Q: The target is a DUF7344 domain-containing protein from Halobacteriales.

Target sequence: MAVEHGEGLPGHVVDDLLASPRRRRLLGILRREDRPVCLTELATELAAAGPDGSTEAVSAAERRAVEARLREEDVPKLLATDVVAYDSTLDALSLSGSAAQVEPRLADEP

Starting nanobody: QVQLVESGGGMVQPGGSLRLSCAASGFTVSEATVSWVRRAPGKGPEWVSTIAPDGGYIDYADSVKGRFTISRDNAKNTLYLQMNSLKPEDTALYYCAKFDWRDSRLSVYWGQGTQVTVSS

This is the structural model for those sequences.
């Protein structure tokens, strides 16, 4: 019996991606929205830390700081593992081929 | 034109060391986010390490922390991955990838990869 190659992410790769609370929340947002979400919108939502999660109180400086961290830390990791795809026209992320391996681990995210 | 050329791969016994190089042309390495990514035989891609512009942040996958060190030499426009205490599980094709943010647009450039084989 021929065994086909699996192209799945190793388990420790999934663990590393999900070790960051910010990455877990980012992936939860993408799952909830089920559409490309632009980095500015993601950054605003991630910066809105608090019980209500209000984006109206997020300053431009707070948003820019989170956005820079997304671009430098998170997007490279998530793209390199095919968990997200990037749309350069929209400057937006969406879930991609390997996301199925992380989505079950996001059950507790908002 | 942006180019990334990896080198320094080879065969090594467990416990050995290798230093991979990623020679860049067409851009300045100090102004770019560059990552090392590896793909083991029959496996999907695994992120290894990232270095951000201008002494920003450096990060490593848990599987390589303490053994691998990413660095750059701005004068040579080259990135390095120093790999110590190598294990058979580190056997893979290693790529460097440039993440270039300009005008809110990401362009990703990949090198051709360099093979690392760790076998007893």

A: The structures here are computed rather than measured, so every effect on binding is a prediction.

Q: With residues numbered sequentially along each chain, what does the binder substitution T33I do?

A: It outperforms the starting design in silico. In CDR1, T33 only grazes the target's E72 and P76, whereas isoleucine rests against E72. The binder's framework residue V37 also gains contact with the target's A80. A larger, nonpolar side chain probably covers the carbon stretch of the glutamate better than threonine can. T33I is carried forward, and this candidate becomes the baseline.

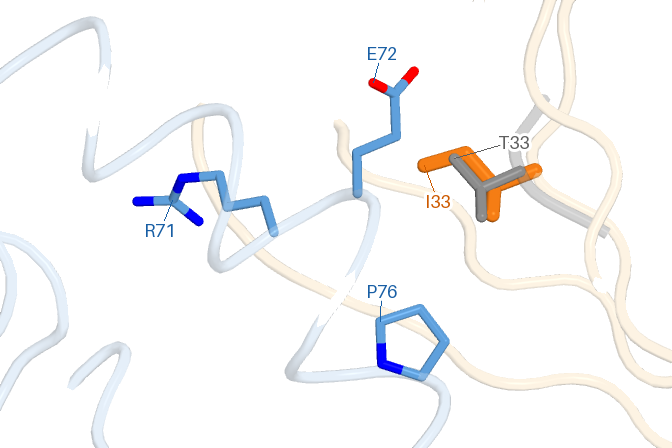
T33I beside the target's R71, E72 and P76, with the old side chain in gray, the new one in orange and target residues in blue. In every panel, a dashed line is a polar contact in that particular model; a bond that most other predictions lack is treated as absent in the text.

Q: How does P53R/S104G compare with that baseline?

A: Predicted binding is about the same. In CDR2, P53 hardly reaches the target's E72, while arginine forms a salt bridge with it. In CDR3, position 104 stays on the fringe of the target's R71, Y86 and D91 as either serine or glycine. The new charge pair brings no net benefit, perhaps because ordering a long side chain and removing its water carry a cost. Neither substitution is kept.

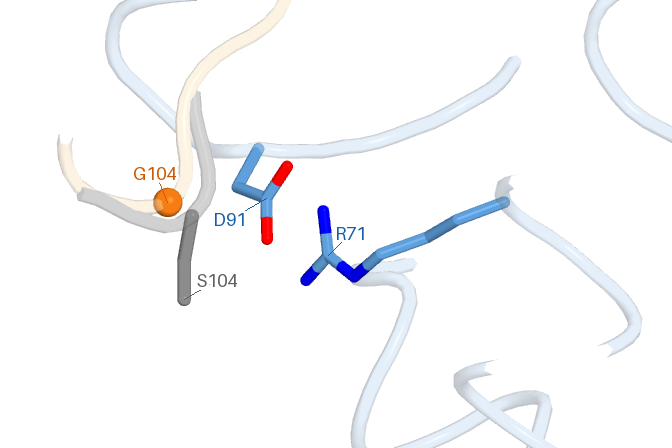
S104G with the target's R71 and D91.

Q: What about T50I?

A: This candidate is level with the baseline in silico. The CDR2 threonine lightly brushes the target's E72; isoleucine lies against the target's P76 instead, and the binder's V37 loses contact with the target's A80. The gain and the loss may cancel, and T50 stays.

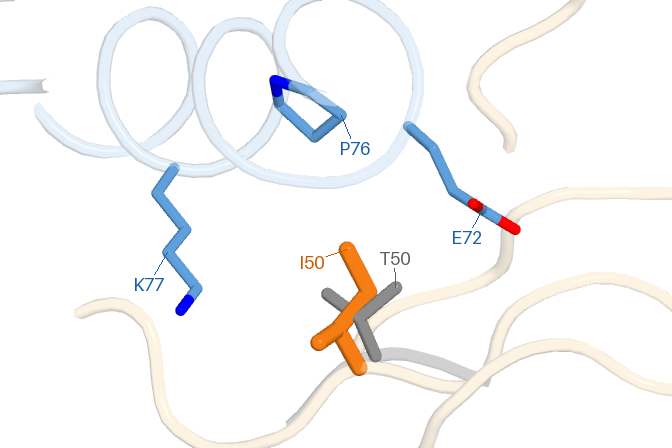
T50I with the target's E72, P76 and K77.

Q: What happens with Y57N?

A: Predicted binding is weaker. Y57, in CDR2, lies across the target's E72 and E73 and hydrogen-bonds to the E72 backbone. Asparagine makes a hydrogen bond to E73 but gives up the tyrosine's interactions, and the binder's V37 leaves the target's A80. A small amide seems a poor replacement for the ring's reach and broad surface, so Y57 remains.

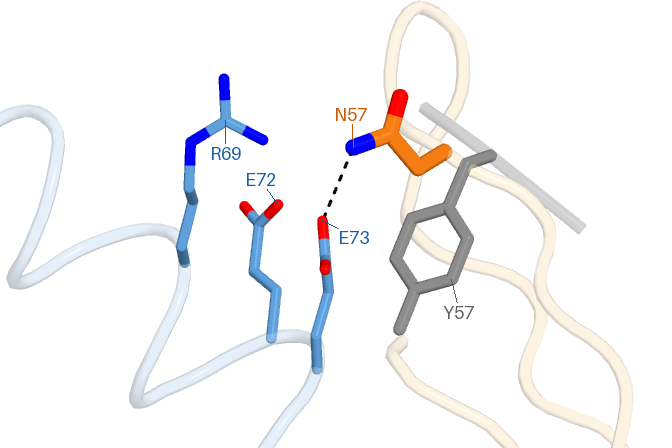
Y57N with the target's R69, E72 and E73.

Q: How does F99M fare?

A: It underperforms in silico by a wide margin. F99, in CDR3, sits against P76 and L79, a nonpolar patch on a target helix. The methionine candidate cannot be placed on the target with confidence, so its contacts are unknown. A flexible chain may lack the shape that the rigid ring offers this patch. The baseline keeps F99.

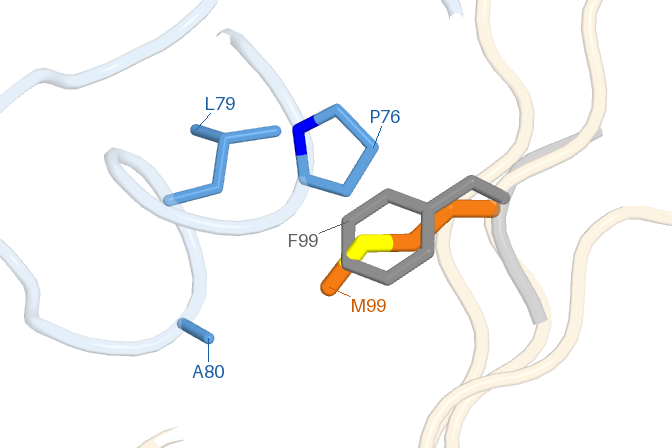
F99M with the target's P76, L79 and A80.

Q: And L106F?

A: This candidate underperforms in silico. L106, in CDR3, leans on the target's Y86 and hydrogen-bonds to it through its own backbone. Phenylalanine touches both Y86 and the target's L79, but that bond disappears, as do the hydrogen bond and packing between the binder's R105 and the target's S88. Accommodating the ring probably nudges the loop out of place, and the substitution is dropped.

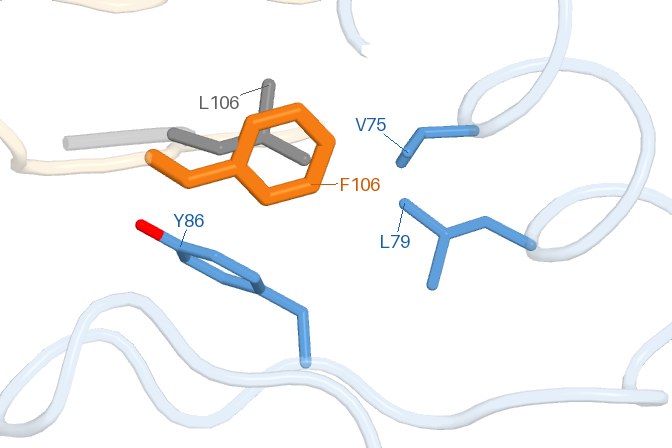
L106F with the target's V75, L79 and Y86.

Q: What is the effect of W101H?

A: Predicted binding is much weaker. W101, in CDR3, nestles among the target's L39, R71, V75 and Y86 and hydrogen-bonds to the R71 backbone. With histidine, no reliable arrangement of the complex emerges. The smaller, more polar ring presumably cannot span the same surface, and W101 stays.

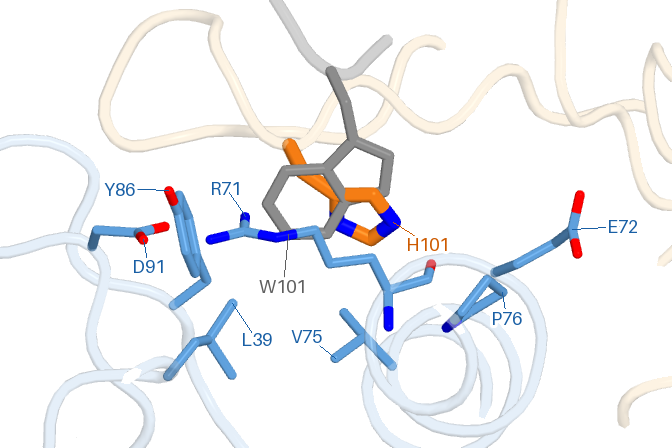
W101H, with the variant laid onto the earlier design's pose, among the target's L39, R71, E72, V75, P76, Y86 and D91.

Q: What about the pair W101H/S104G?

A: It underperforms the baseline in silico. H101 touches the target's R71 and hydrogen-bonds to both its side chain and its backbone, but the tryptophan's contacts with the target's L39, V75 and Y86 are gone. G104, like the serine, only skims the target's R71, Y86 and D91. The setback is smaller than with W101H alone, so glycine may help the loop adjust, but the pair is not adopted.

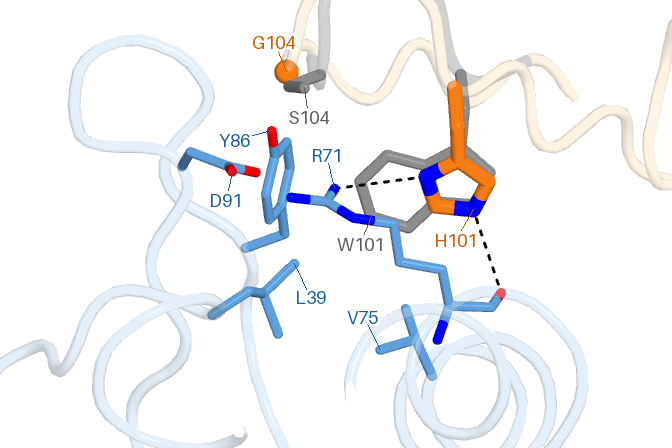
W101H/S104G with the target's L39, R71, V75, Y86 and D91.

Q: How does L106I do?

A: Predicted binding is weaker. Isoleucine still touches the target's Y86, but the leucine's backbone hydrogen bond is lost, along with the contact between the binder's V37 and the target's A80. Isoleucine is the same size as leucine but branches closer to the main chain, which may disturb the local geometry. The baseline is unchanged.

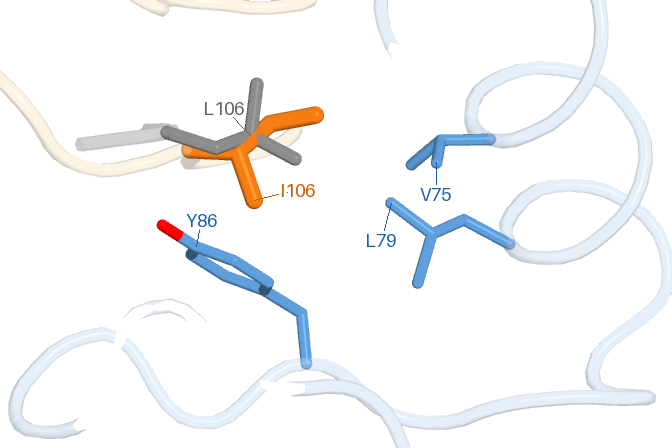
L106I with the target's V75, L79 and Y86.

Q: And L106E?

A: It comes out about even in silico. Glutamate gives up the leucine's hold on the target's Y86 and makes no lasting contact of its own, but its neighbors rearrange. The binder's W101 now bonds to Y86 through its backbone, and the binder's S107 and V108 meet the target's Y86 and L79, respectively. In exchange, W101 loses the target's L39 and its bond to the target's R71 backbone, and the binder's R105 loses its bond to the target's S88. This alternative fit appears to compensate without adding anything, so L106 stays.

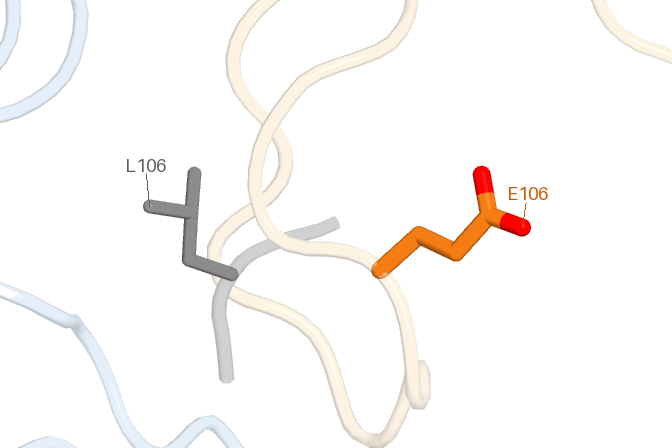
L106E, with the old binder laid onto the new pose and no target residue close enough to be drawn.

Q: What does R105H do?

A: Predicted binding is essentially unchanged. R105, in CDR3, hydrogen-bonds to the backbone of the target's S88 and lies against both that residue and the target's D91. Histidine preserves the S88 interactions and loses D91, which suggests that arginine's length and full positive charge are dispensable here. The baseline retains R105.

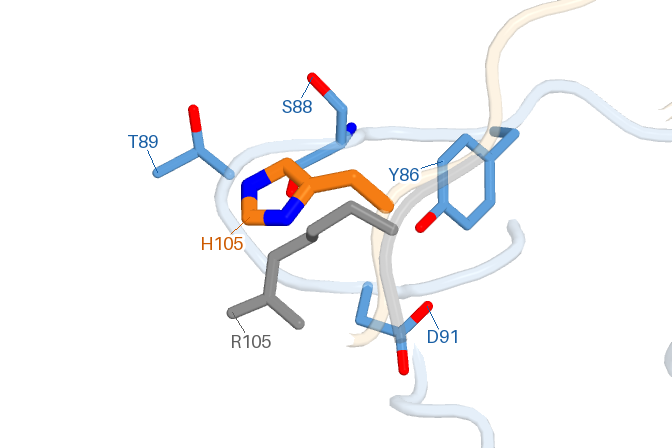
R105H with the target's Y86, S88, T89 and D91.

Q: How does S35N/F99L compare?

A: The pair underperforms in silico. In CDR1, S35 scarcely meets the target's P76, while asparagine presses against it and bonds to its backbone. L99 keeps P76 but loses the phenylalanine's contact with the target's L79. In the binder's framework, W47 gains the target's A80, W110 loses it, and K43 parts from the target's P10. Poorer coverage of L79 is a plausible cause, but the effects of the two substitutions cannot be separated. Both are left behind.

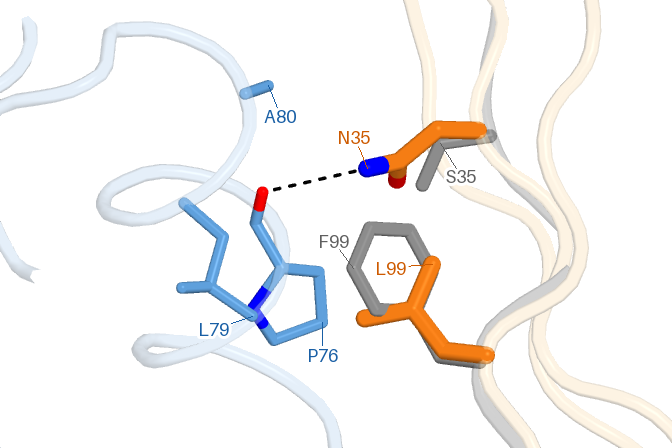
S35N/F99L with the target's P76, L79 and A80.

Q: What happens with T50Q/S104G?

A: Predicted binding is stronger. Where T50 only brushes the target's E72, the longer glutamine hydrogen-bonds to its backbone. G104 replaces the serine's glancing contacts with a hydrogen bond from its own backbone to the target's R71, although the binder's V37 loses the target's A80. Glutamine's reach and glycine's flexibility may both contribute, and neither can take sole credit. Both join T33I in the baseline.

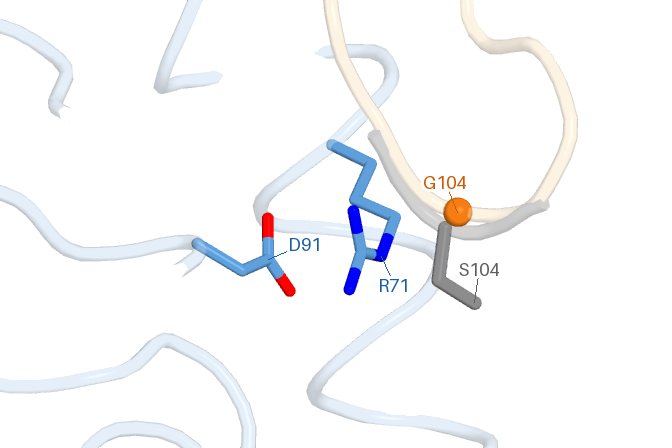
S104G with the target's R71 and D91.

Q: From that baseline, what does Q50V do?

A: It underperforms heavily in silico. Valine is short and has no side-chain group for hydrogen bonding, so the link to the target's E72 backbone vanishes and no stable contact replaces it. This supports a role for glutamine in the current baseline, though the contacts alone do not explain why the drop is so large when threonine and isoleucine are tolerated earlier. Q50 is kept.

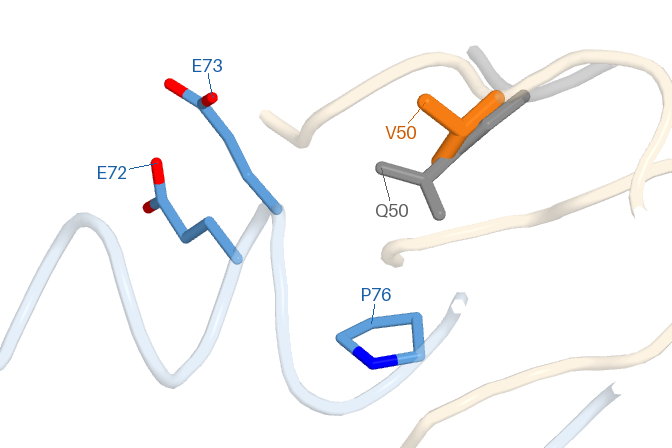
Q50V with the target's E72, E73 and P76.

Q: What about A32V?

A: This candidate outperforms the baseline in silico. Neither alanine nor valine at this CDR1 position stays in contact with the target, so the contacts do not explain the result. Valine might help support the loop next to the binder's I33, but that is conjecture. A32V is added to the baseline.

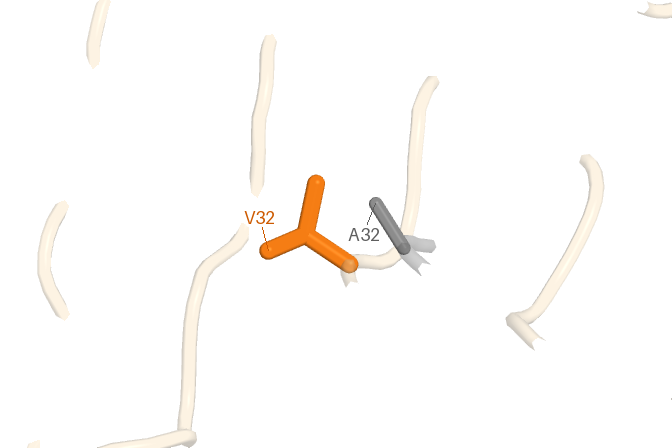
A32V, with no target residue close enough to be drawn.

Q: How does W101Q fare?

A: Predicted binding is far weaker. Glutamine still touches the target's R71 but loses the bond to its backbone and the tryptophan's contacts with the target's L39, V75 and Y86. Elsewhere, the binder's Q50 picks up the target's P76, while the binder's R105 lets go of the target's D91. A slender polar chain apparently leaves this largely nonpolar site underfilled, and W101 remains.

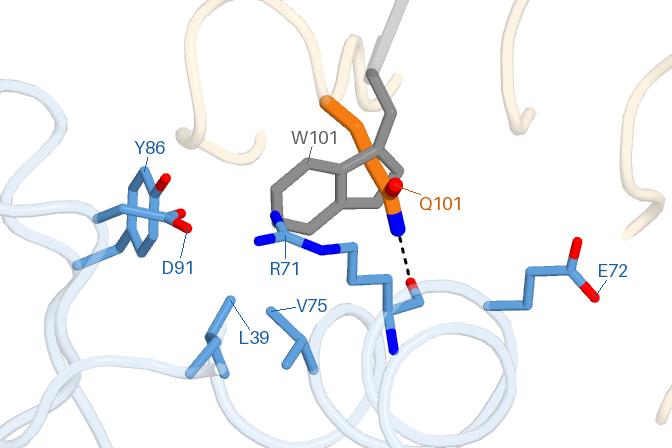
W101Q with the target's L39, R71, E72, V75, Y86 and D91.

Q: What is the result of I33R?

A: In silico, it underperforms badly. I33 rests against the target's E72, and although arginine could in principle pair with that glutamate, the candidate has no dependable modelled position on the target. The site may favor compact packing and have little room for a long, charged side chain. I33 stays.

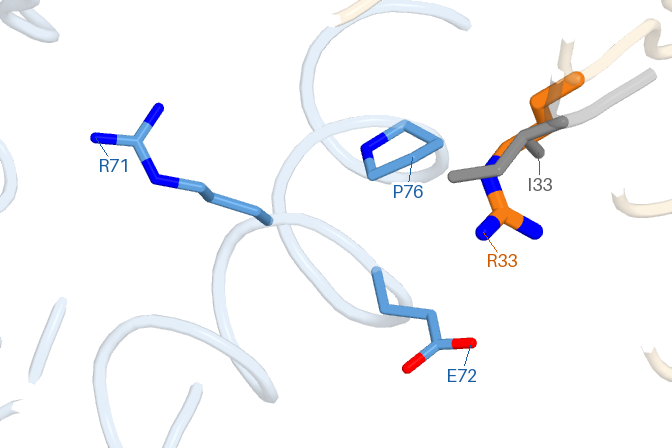
I33R with the target's R71, E72 and P76.

Q: And L106T?

A: The candidate has much weaker predicted binding. Threonine touches the target's Y86 without the leucine's backbone hydrogen bond. The binder's W101 also loses the target's L39, and the binder's R105 loses both its bond and its packing with the target's S88. New contacts from the binder's P45 and Q50 to the target's V3 and P76, respectively, do not make up for this. Like isoleucine, threonine branches near the main chain and may unsettle CDR3, without the compensation seen with glutamate. L106 is retained.

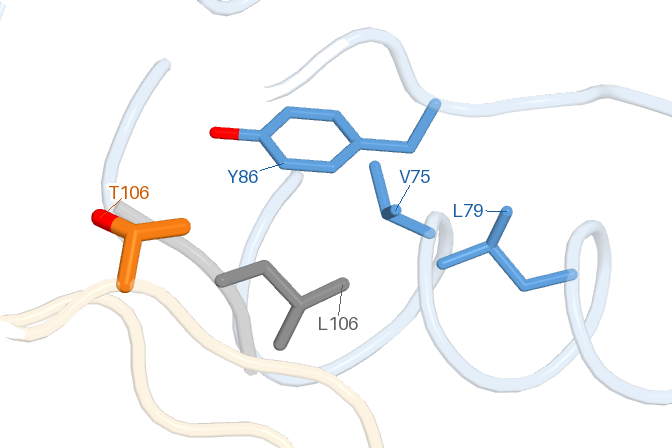
L106T with the target's V75, L79 and Y86.

Q: What does W101F do?

A: It underperforms by a large margin in silico. Phenylalanine keeps contact with the target's R71 and V75, but misses the target's L39 and Y86 and has no ring NH to offer the R71 backbone. The binder's R105 gains a hydrogen bond to the target's T89 backbone, which is not enough. Taken with histidine and glutamine, this suggests that the site needs tryptophan's combination of a large surface and a hydrogen-bond donor. The substitution is not kept.

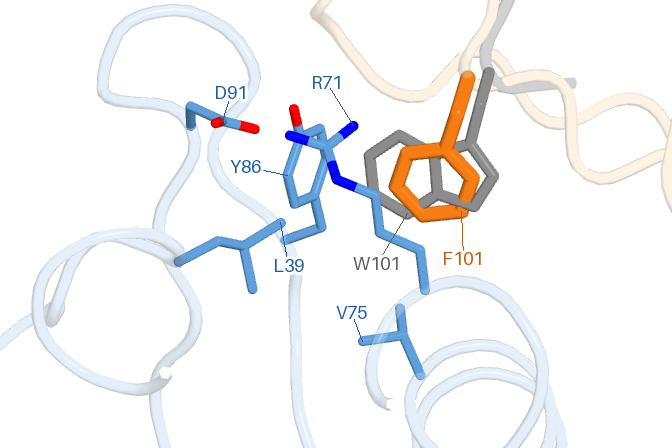
W101F with the target's L39, R71, V75, Y86 and D91.

Q: Which candidate ranks highest overall?

A: The one carrying A32V/T33I/T50Q/S104G. Its predicted binding is far stronger than the starting design's, and its interface is modelled with confidence.

Final sequence: QVQLVESGGGMVQPGGSLRLSCAASGFTVSEVIVSWVRRAPGKGPEWVSQIAPDGGYIDYADSVKGRFTISRDNAKNTLYLQMNSLKPEDTALYYCAKFDWRDGRLSVYWGQGTQVTVSS

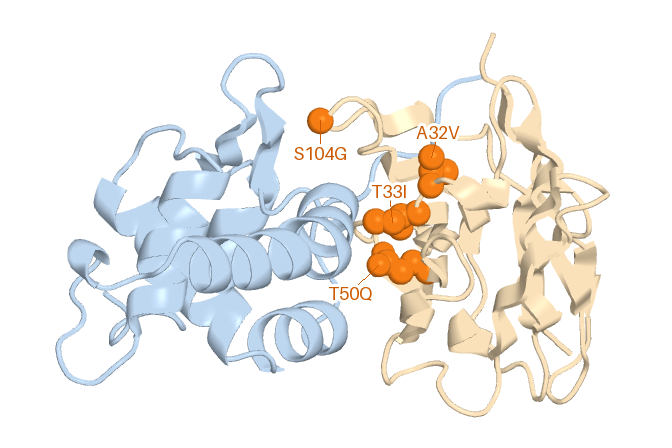
The whole final complex, with the target in pale blue, the binder in pale orange and the side chains that differ from the start as orange spheres.

Q: What does this target want from a binder?

A: The predictions favor large nonpolar side chains of specific shapes in CDR3. Tryptophan at 101 spans the target's L39, R71, V75 and Y86, and phenylalanine at 99 covers the target's P76 and L79. Leucine at 106 touches the target's Y86 while allowing a backbone hydrogen bond to it. Position 105 is more forgiving, with either arginine or histidine engaging the target's S88.

Around the target's E72 and E73, the predictions favor isoleucine at binder position 33, tyrosine at 57 and a glutamine at 50 that reaches the target's backbone, accompanied by glycine at 104. Valine at 32 is favored without a direct contact.

The framework also carries part of the modelled interface. The binder's G44 bonds backbone to backbone with the target's G8, the binder's E46 bonds to the target's H12, and the binder's D59 forms a salt bridge with the target's K77. The binder's V37, P45, W47 and W110 gather around the target's A80, while the binder's D62 sits near the like-charged D16 of the target. No candidate varies these positions, so their preferences remain open.

The predictions argue against smaller side chains at binder positions 57, 99 and 101, arginine at 33, valine in place of Q50, and phenylalanine, isoleucine or threonine at 106. An added salt bridge or hydrogen bond does not guarantee stronger predicted binding; the favored candidates all leave the binder's F99, W101 and L106 in place.